Biochemist: The target is an NAD(P)-dependent dehydrogenase of the short-subunit alcohol dehydrogenase family: MRTVVIAGGTRGIGRALADRLTGWNVVALGSADADLSSMKDTRALIGRLPERIDALVLSAGRFSSRRIVTGEGLERTWAIGVVAKYLLADGLRPALERAPRPVILNLCGVGGIRAGRIHWDDPQLTGGYSLLTMTMQGARANDLLGAGFAQRYPGSPVRYVLYNPLFVNSGMHRYFDQPLRSVIGVSAALFGTSPAKAATPLAEVLEEPPSAPLTALRRGRPVPLPDPADAARFYDLMQATQK

The starting binder, a 73-residue minibinder, is: MSEEERRRRIRKAKRILAVLFKELVRQLRYVRENEGDEEKARRLMVQKRIVYFMLRDLSVMDGTDSDELEEFL

Here is the predicted structure of the unmutated complex.
Amino acid sequence: MRTVVIAGGTRGIGRALADRLTGWNVVALGSADADLSSMKDTRALIGRLPERIDALVLSAGRFSSRRIVTGEGLERTWAIGVVAKYLLADGLRPALERAPRPVILNLCGVGGIRAGRIHWDDPQLTGGYSLLTMTMQGARANDLLGAGFAQRYPGSPVRYVLYNPLFVNSGMHRYFDQPLRSVIGVSAALFGTSPAKAATPLAEVLEEPPSAPLTALRRGRPVPLPDPADAARFYDLMQATQK
Amino acid sequence: MSEEERRRRIRKAKRILAVLFKELVRQLRYVRENEGDEEKARRLMVQKRIVYFMLRDLSVMDGTDSDELEEFL
Repeated sequence: MRTVVIAGGTRGIGRALADRLTGWNVVALGSADADLSSMKDTRALIGRLPERIDALVLSAGRFSSRRIVTGEGLERTWAIGVVAKYLLADGLRPALERAPRPVILNLCGVGGIRAGRIHWDDPQLTGGYSLLTMTMQGARANDLLGAGFAQRYPGSPVRYVLYNPLFVNSGMHRYFDQPLRSVIGVSAALFGTSPAKAATPLAEVLEEPPSAPLTALRRGRPVPLPDPADAARFYDLMQATQK
Repeated sequence: MSEEERRRRIRKAKRILAVLFKELVRQLRYVRENEGDEEKARRLMVQKRIVYFMLRDLSVMDGTDSDELEEFL
């Protein structure tokens, strides 16, 4: 029986994927299992996970309109959405390499955009926090996590997949009052994909991982790999951050 | 629904969401400058983010992805 670890597997598309994978031993992780904004807790979690896993799904994220700093000095959005994904992928690499067809599936906003640049002098935005700026930086950072992993471990059998499901109807209309709630709800119903439907191509990736070391997908379709410039630099930044 | 009709409806939805996005930016600025209601400001920031990424995803889906929305960030 294959084992999958789903970080962020208790809500949203991660939960929908967990529910879809009925033939797997599913380890669906949420905030009750570990505080992923804590590097110490994330490392402890890794030590408690199975010694062999066939797949790692990175779907955890939390956003905040306020800049919240953890006890380890990390901005919380960055800690959960970037640093924890680095720690899990890098720390679980040995467990993944014991499986016959190991895969990392990183749910992210595949493809760089100008607003998603890495703020090398201030990646945690101490000089000016914006939820959108941090989210956009996180999208670029996740591209570099995939490219950095592939560059750092070129002999690894692990297949790293950057995956953007695009518009998923996550119930976002609940954050609005009428009449806007209806506008948002109708738009999401007409043009968004349900979490259950979005989970189908994710499950397909886990069943038949692409053979390349690094693959980029949007709604299951191949897209050009993100620009790998700075991938090694970014991976070094992650290693320095965790020290 | 035909692909052409679906794309036409996406463009209409994007126009509506773009008006909403700009209004959320305006309301957030007003609340911060005049009311000091931090809970309302936080809610507006979340709403702004939601609408921004809806617009972003719809633009990728219809092939018009661009940096144009960045000027409103």

Where do they meet?

Structural biologist: Mostly along the binder's second helix, which lies across target F63, L132, T135, L166, F167, Y175 and F176. The first helix reaches target L180 and F191, and the third meets target R114. All structures and binding effects here are computed, not measured.

Biochemist: Taking each candidate against the working design, the best so far, what does F53->Y do?

Structural biologist: It is predicted to be deleterious. Binder F53 rests against target L132 and T135. With the added hydroxyl, the complex cannot be placed reliably, so contacts offer no explanation.

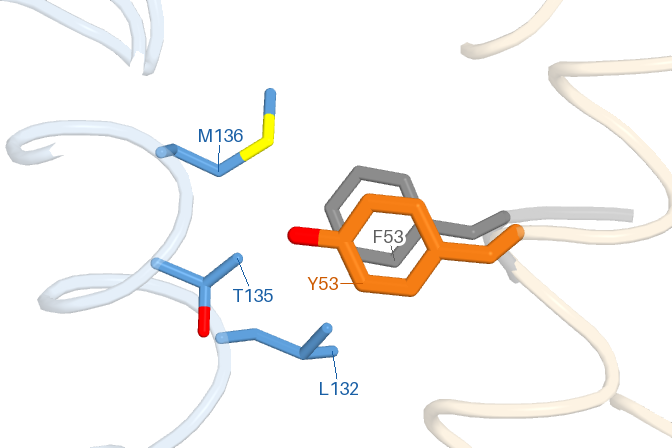
F53->Y laid onto the earlier pose near target L132, T135 and M136, with the old side chain gray, the new orange and target residues blue. The close-ups each come from a single predicted structure, whose polar contacts are dashed; the discussion ignores those that don't recur across predictions.

Biochemist: And E70->T, in the third helix?

Structural biologist: That is predicted to be neutral. Threonine still touches target A115 but loses glutamate's hydrogen bond to that backbone and its contact with target R114, both apparently dispensable. E70 stays.

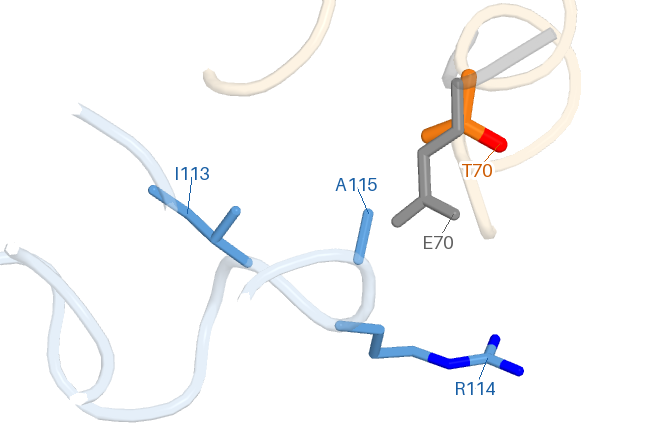
E70->T beside target I113, R114 and A115.

Biochemist: What about M45->D/R49->H/V60->Q, along the second helix?

Structural biologist: Predicted affinity increases, and this becomes the working design. Binder D45 adds a hydrogen bond to target S65, and Q60 adds one to target N164 while staying against L166 and R218. Binder H49 keeps arginine's contacts with target F63 and L131, and touches T135 without the earlier hydrogen bond. Polar groups may suit these polar neighbors, but no single edit can be credited.

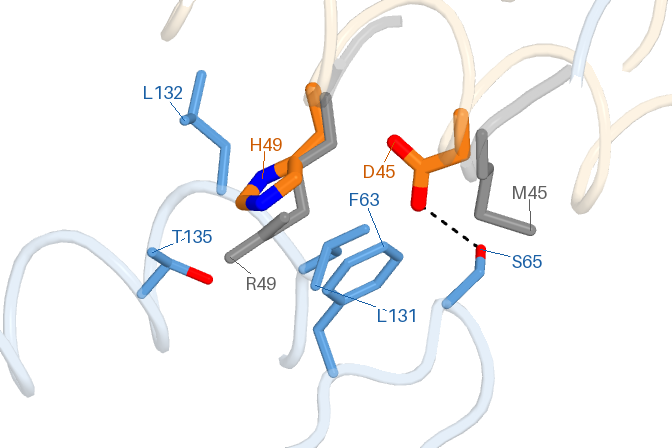
R49->H and M45->D with target F63, S65, L131, L132 and T135.

Biochemist: How does I10->V/D45->Y fare?

Structural biologist: It is predicted to be severely damaging. Binder I10 had touched target F191, and D45 had bonded to target S65. No dependable pose emerges, so neither the shorter valine nor the bulkier tyrosine can be singled out.

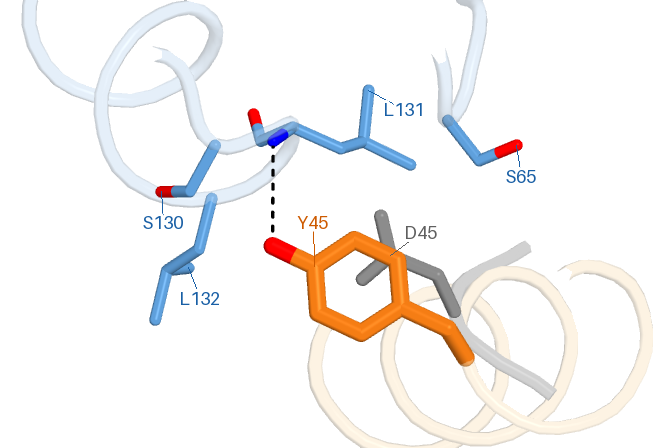
D45->Y near target S65, S130, L131 and L132.

Biochemist: R43->K, in the second helix?

Structural biologist: Predicted affinity hardly moves. Lysine forms a salt bridge with target D177, where arginine had no lasting partner. Water competes for such charges, which may explain the lack of gain. R43 stays.

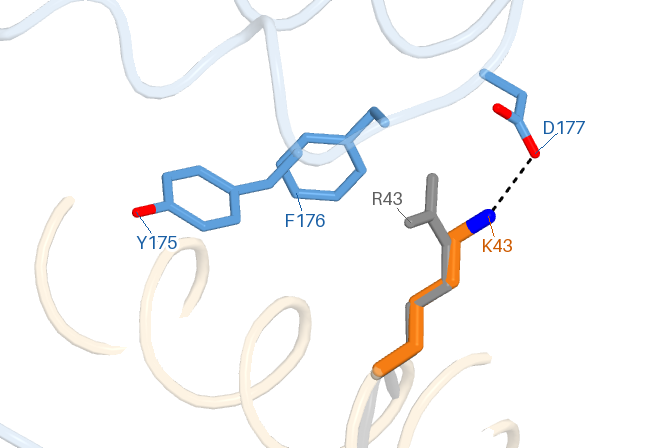
R43->K near target Y175, F176 and D177.

Biochemist: What happens with L17->Y, in the first helix?

Structural biologist: It is predicted to boost binding and joins the working design. Leucine only grazed target I184 and S187. Tyrosine reaches target F167, lies against S187 and hydrogen-bonds to it. Its ring plausibly fills spare space while its hydroxyl finds a partner, although binder I10 and L58 lose contact with target F191.

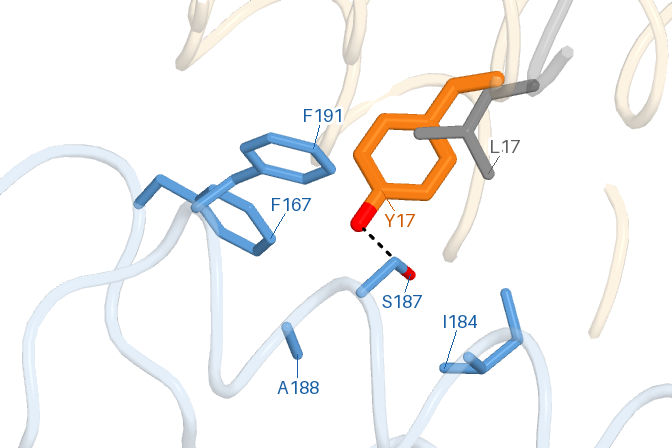
L17->Y among target F167, I184, S187, A188 and F191.

Biochemist: And M54->Q/D67->S/L73->I?

Structural biologist: Predicted affinity decreases sharply. Binder M54 touched target F167, M172 and I184, whereas glutamine keeps only F167. Binder S67 loses the salt bridge to target R114, and Y17 its hydrogen bond to target S187. Binder I73 retains leucine's contacts. A polar amide among hydrophobic residues and the missing charge pair are both plausible causes.

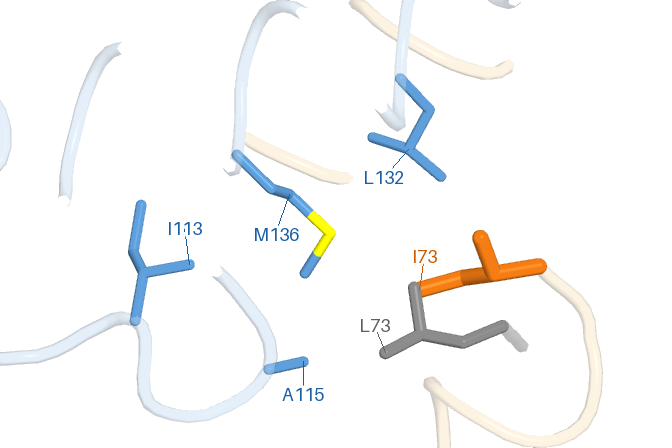
L73->I near target I113, A115, L132 and M136.

Biochemist: What comes of R42->A/Y52->F, both in the second helix?

Structural biologist: The pair is computed to be favorable and is carried forward. Binder R42 sat against target S65 and the likewise positive R66; alanine merely brushes S65. Binder F52 keeps tyrosine's contacts with target I113 and L132, and Q60 gains a hydrogen bond to target R218. Less repulsion, or one less hydroxyl on a hydrophobic patch, could account for it.

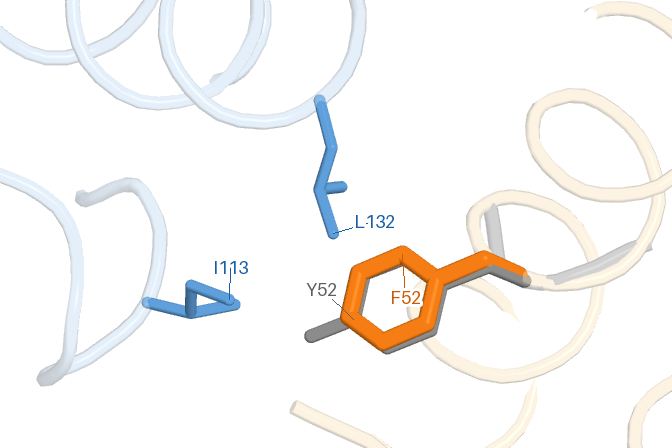
Y52->F beside target I113 and L132.

Biochemist: How about R9->A/Q47->R/F53->Y?

Structural biologist: Together they are predicted to be neutral. Binder A9 trades a hydrogen bond to target L190's backbone for contact with F191. Binder R47 keeps glutamine's contacts and adds a salt bridge to target D177, while Y53 hydrogen-bonds to target T135 and M136's backbone. Hydrophobic contacts elsewhere come and go, and none of the edits is kept.

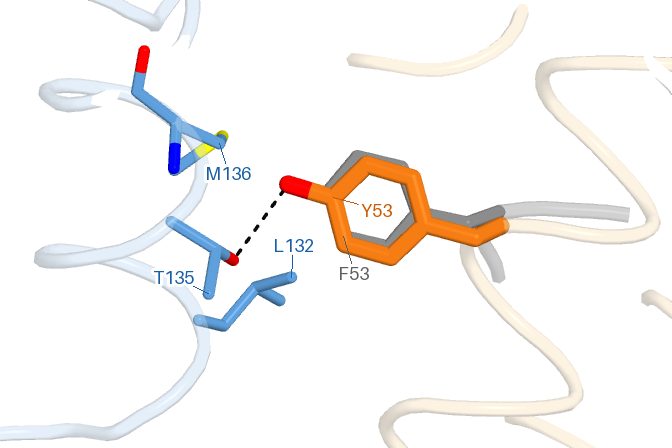
F53->Y with target L132, T135 and M136.

Biochemist: D45->Q?

Structural biologist: It is predicted to be tolerated, without gain. Glutamine still touches target S65 but loses the hydrogen bond, suggesting that this bond contributes little. D45 stays.

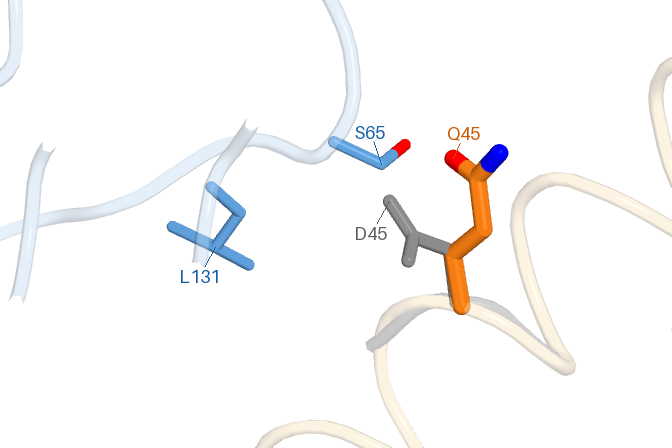
D45->Q near target S65 and L131.

Biochemist: What does Q47->D/M61->Q do?

Structural biologist: It is predicted to diminish binding greatly. Binder D47 still touches target F176 but loses the hydrogen bond to Y175's backbone. Binder V46 and I50 also part from Y175, and V46 from target F63. Binder Q61 stays against target L166 and hydrogen-bonds to R219, which methionine simply touched. The loosened aromatic patch may be responsible, but the edits are not separated.

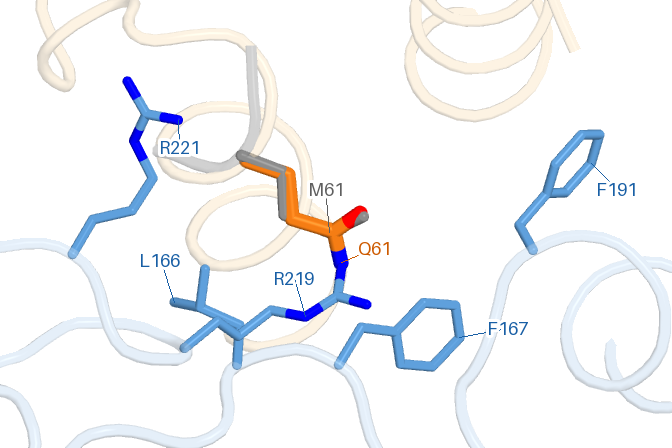
M61->Q among target L166, F167, F191, R219 and R221.

Biochemist: And Q47->R/F53->Y, with R9 left in place?

Structural biologist: Predicted affinity is about the same. Binder R47 again pairs with target D177, and Y53 bonds to target T135 and M136's backbone. Binder R9 loses its hydrogen bond even without being edited. The extra polar links bring no net gain, and the working design stands.

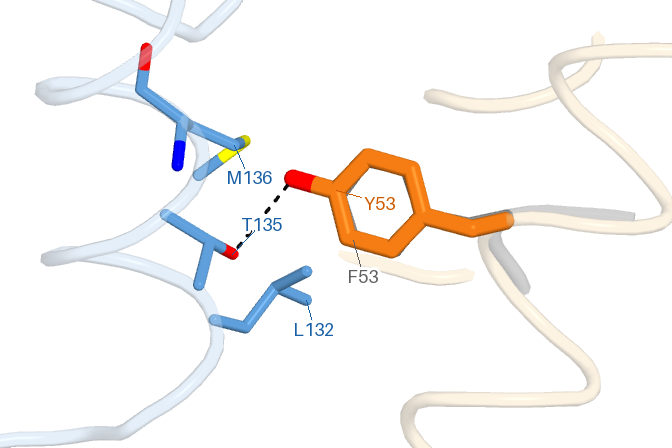
F53->Y next to target L132, T135 and M136.

Biochemist: L20->M/D45->N/D57->R?

Structural biologist: That combination is computed to be strongly unfavorable. Binder M20 engages target L180 and I184 more than leucine did, N45 still bonds to target S65, and R57 keeps aspartate's neighbors, target L166 and F167. Binder Y17 loses target F167, and F52 loses target I113, though other contacts form. The charge reversal at 57 is a suspect, but the contacts do not settle it.

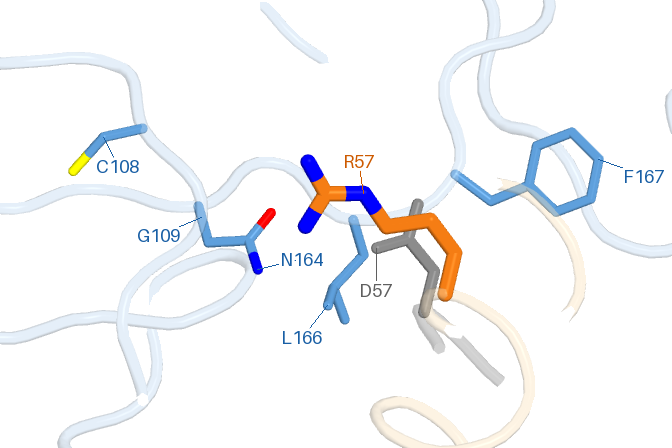
D57->R near target C108, G109, N164, L166 and F167.

Biochemist: What about H49->N/L58->F/S66->W?

Structural biologist: Predicted affinity decreases steeply. In the working design, binder H49 touches target L131 and T135 and now hydrogen-bonds to T135; asparagine keeps only L131. Binder F58 adds target F191, and W66 reaches target I113 where serine skimmed R114. Meanwhile binder Y17 loses target F167. Either the smaller residue at 49 or the added bulk could be at fault.

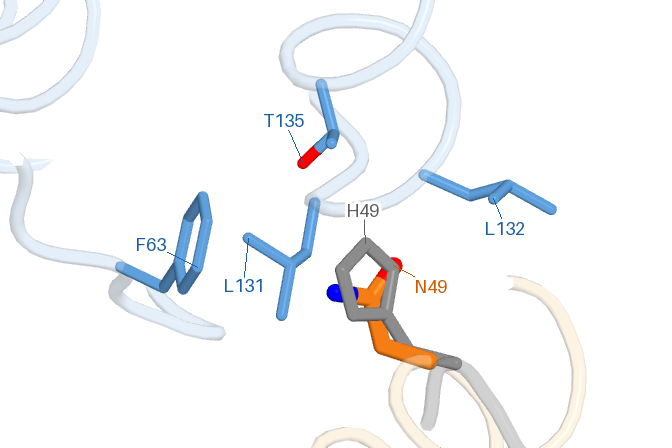
H49->N with target F63, L131, L132 and T135.

Biochemist: E39->S, in the second helix?

Structural biologist: It is predicted to be neutral, consistent with neither side chain holding a contact with the target. E39 stays.

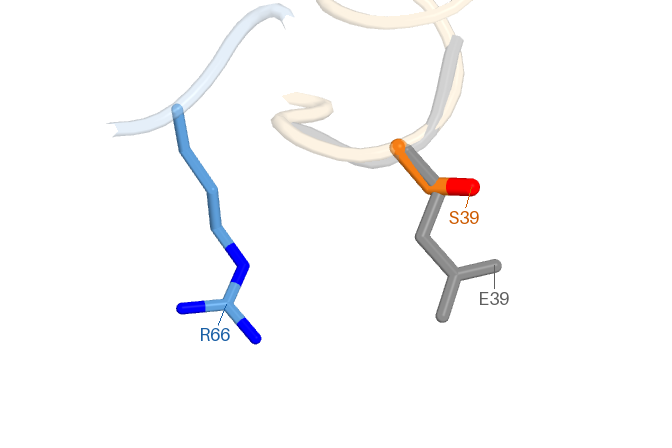
E39->S and target R66.

Biochemist: And E38->Q/L58->H?

Structural biologist: The pair is predicted to be tolerated, with no advantage, and is not kept. Binder position 38 has no target partner either way, and H58 touches target F167 as leucine did. Binder Y17 loses F167 while D57 gains a hydrogen bond to its backbone, perhaps an even trade.

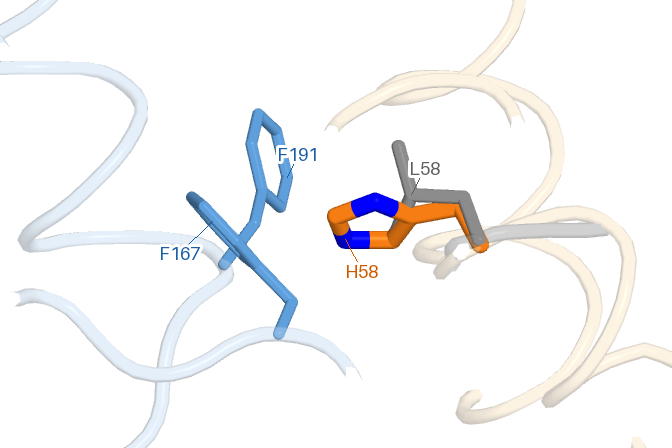
L58->H near target F167 and F191.

Biochemist: What does F53->Y alone do in the present working design?

Structural biologist: Here it is predicted to be neutral, so F53 stays. Tyrosine keeps target L132 and T135 and hydrogen-bonds to T135 and M136's backbone, perhaps just repaying the cost of taking its hydroxyl out of water. The same edit was predicted to be deleterious in the starting binder, so its effect appears to depend on the surrounding sequence.

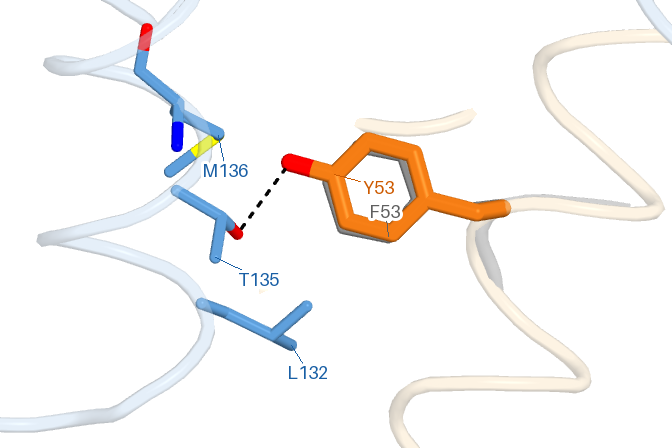
F53->Y alongside target L132, T135 and M136.

Biochemist: Which design is best overall?

Structural biologist: The one carrying L17->Y/R42->A/M45->D/R49->H/Y52->F/V60->Q, predicted with a confident interface to bind far better than the start: MSEEERRRRIRKAKRIYAVLFKELVRQLRYVRENEGDEEKAARLDVQKHIVFFMLRDLSQMDGTDSDELEEFL

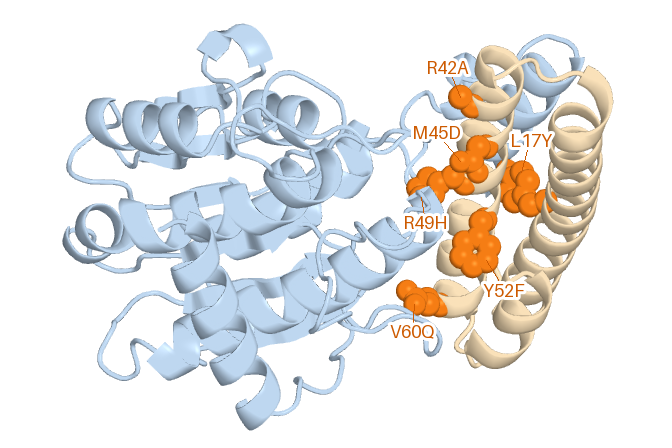
The final complex, with the target pale blue, the binder pale orange and side chains that differ from the start as orange spheres.

Biochemist: So what does this target want from a binder?

Structural biologist: The predictions favor a hydrophobic second-helix face: binder V46, I50 and V51 against the target's F63, Y175 and F176 patch, F52 and F53 on target L132, and M54 on target F167 and I184. They also favor tyrosine at binder 17, the only gain traced to one edit, with its ring on target F167 and its hydroxyl at S187.

Around that core, the best design has polar partners: binder Q47 for target Y175's backbone, H49 for T135, Q60 for R218 and D67 for R114. A small, uncharged residue at binder 42 appears to suit the neighborhood of target R66, while 45 accepts aspartate or glutamine.

Extra salt bridges to target D177 and a hydroxyl at binder 53 bring no predicted gain. The predictions argue against combinations that make 54 polar, shorten 47 or 49, put tyrosine at 45, remove the charge at 67 or reverse it at 57, though each of those edits comes with others that may share the blame.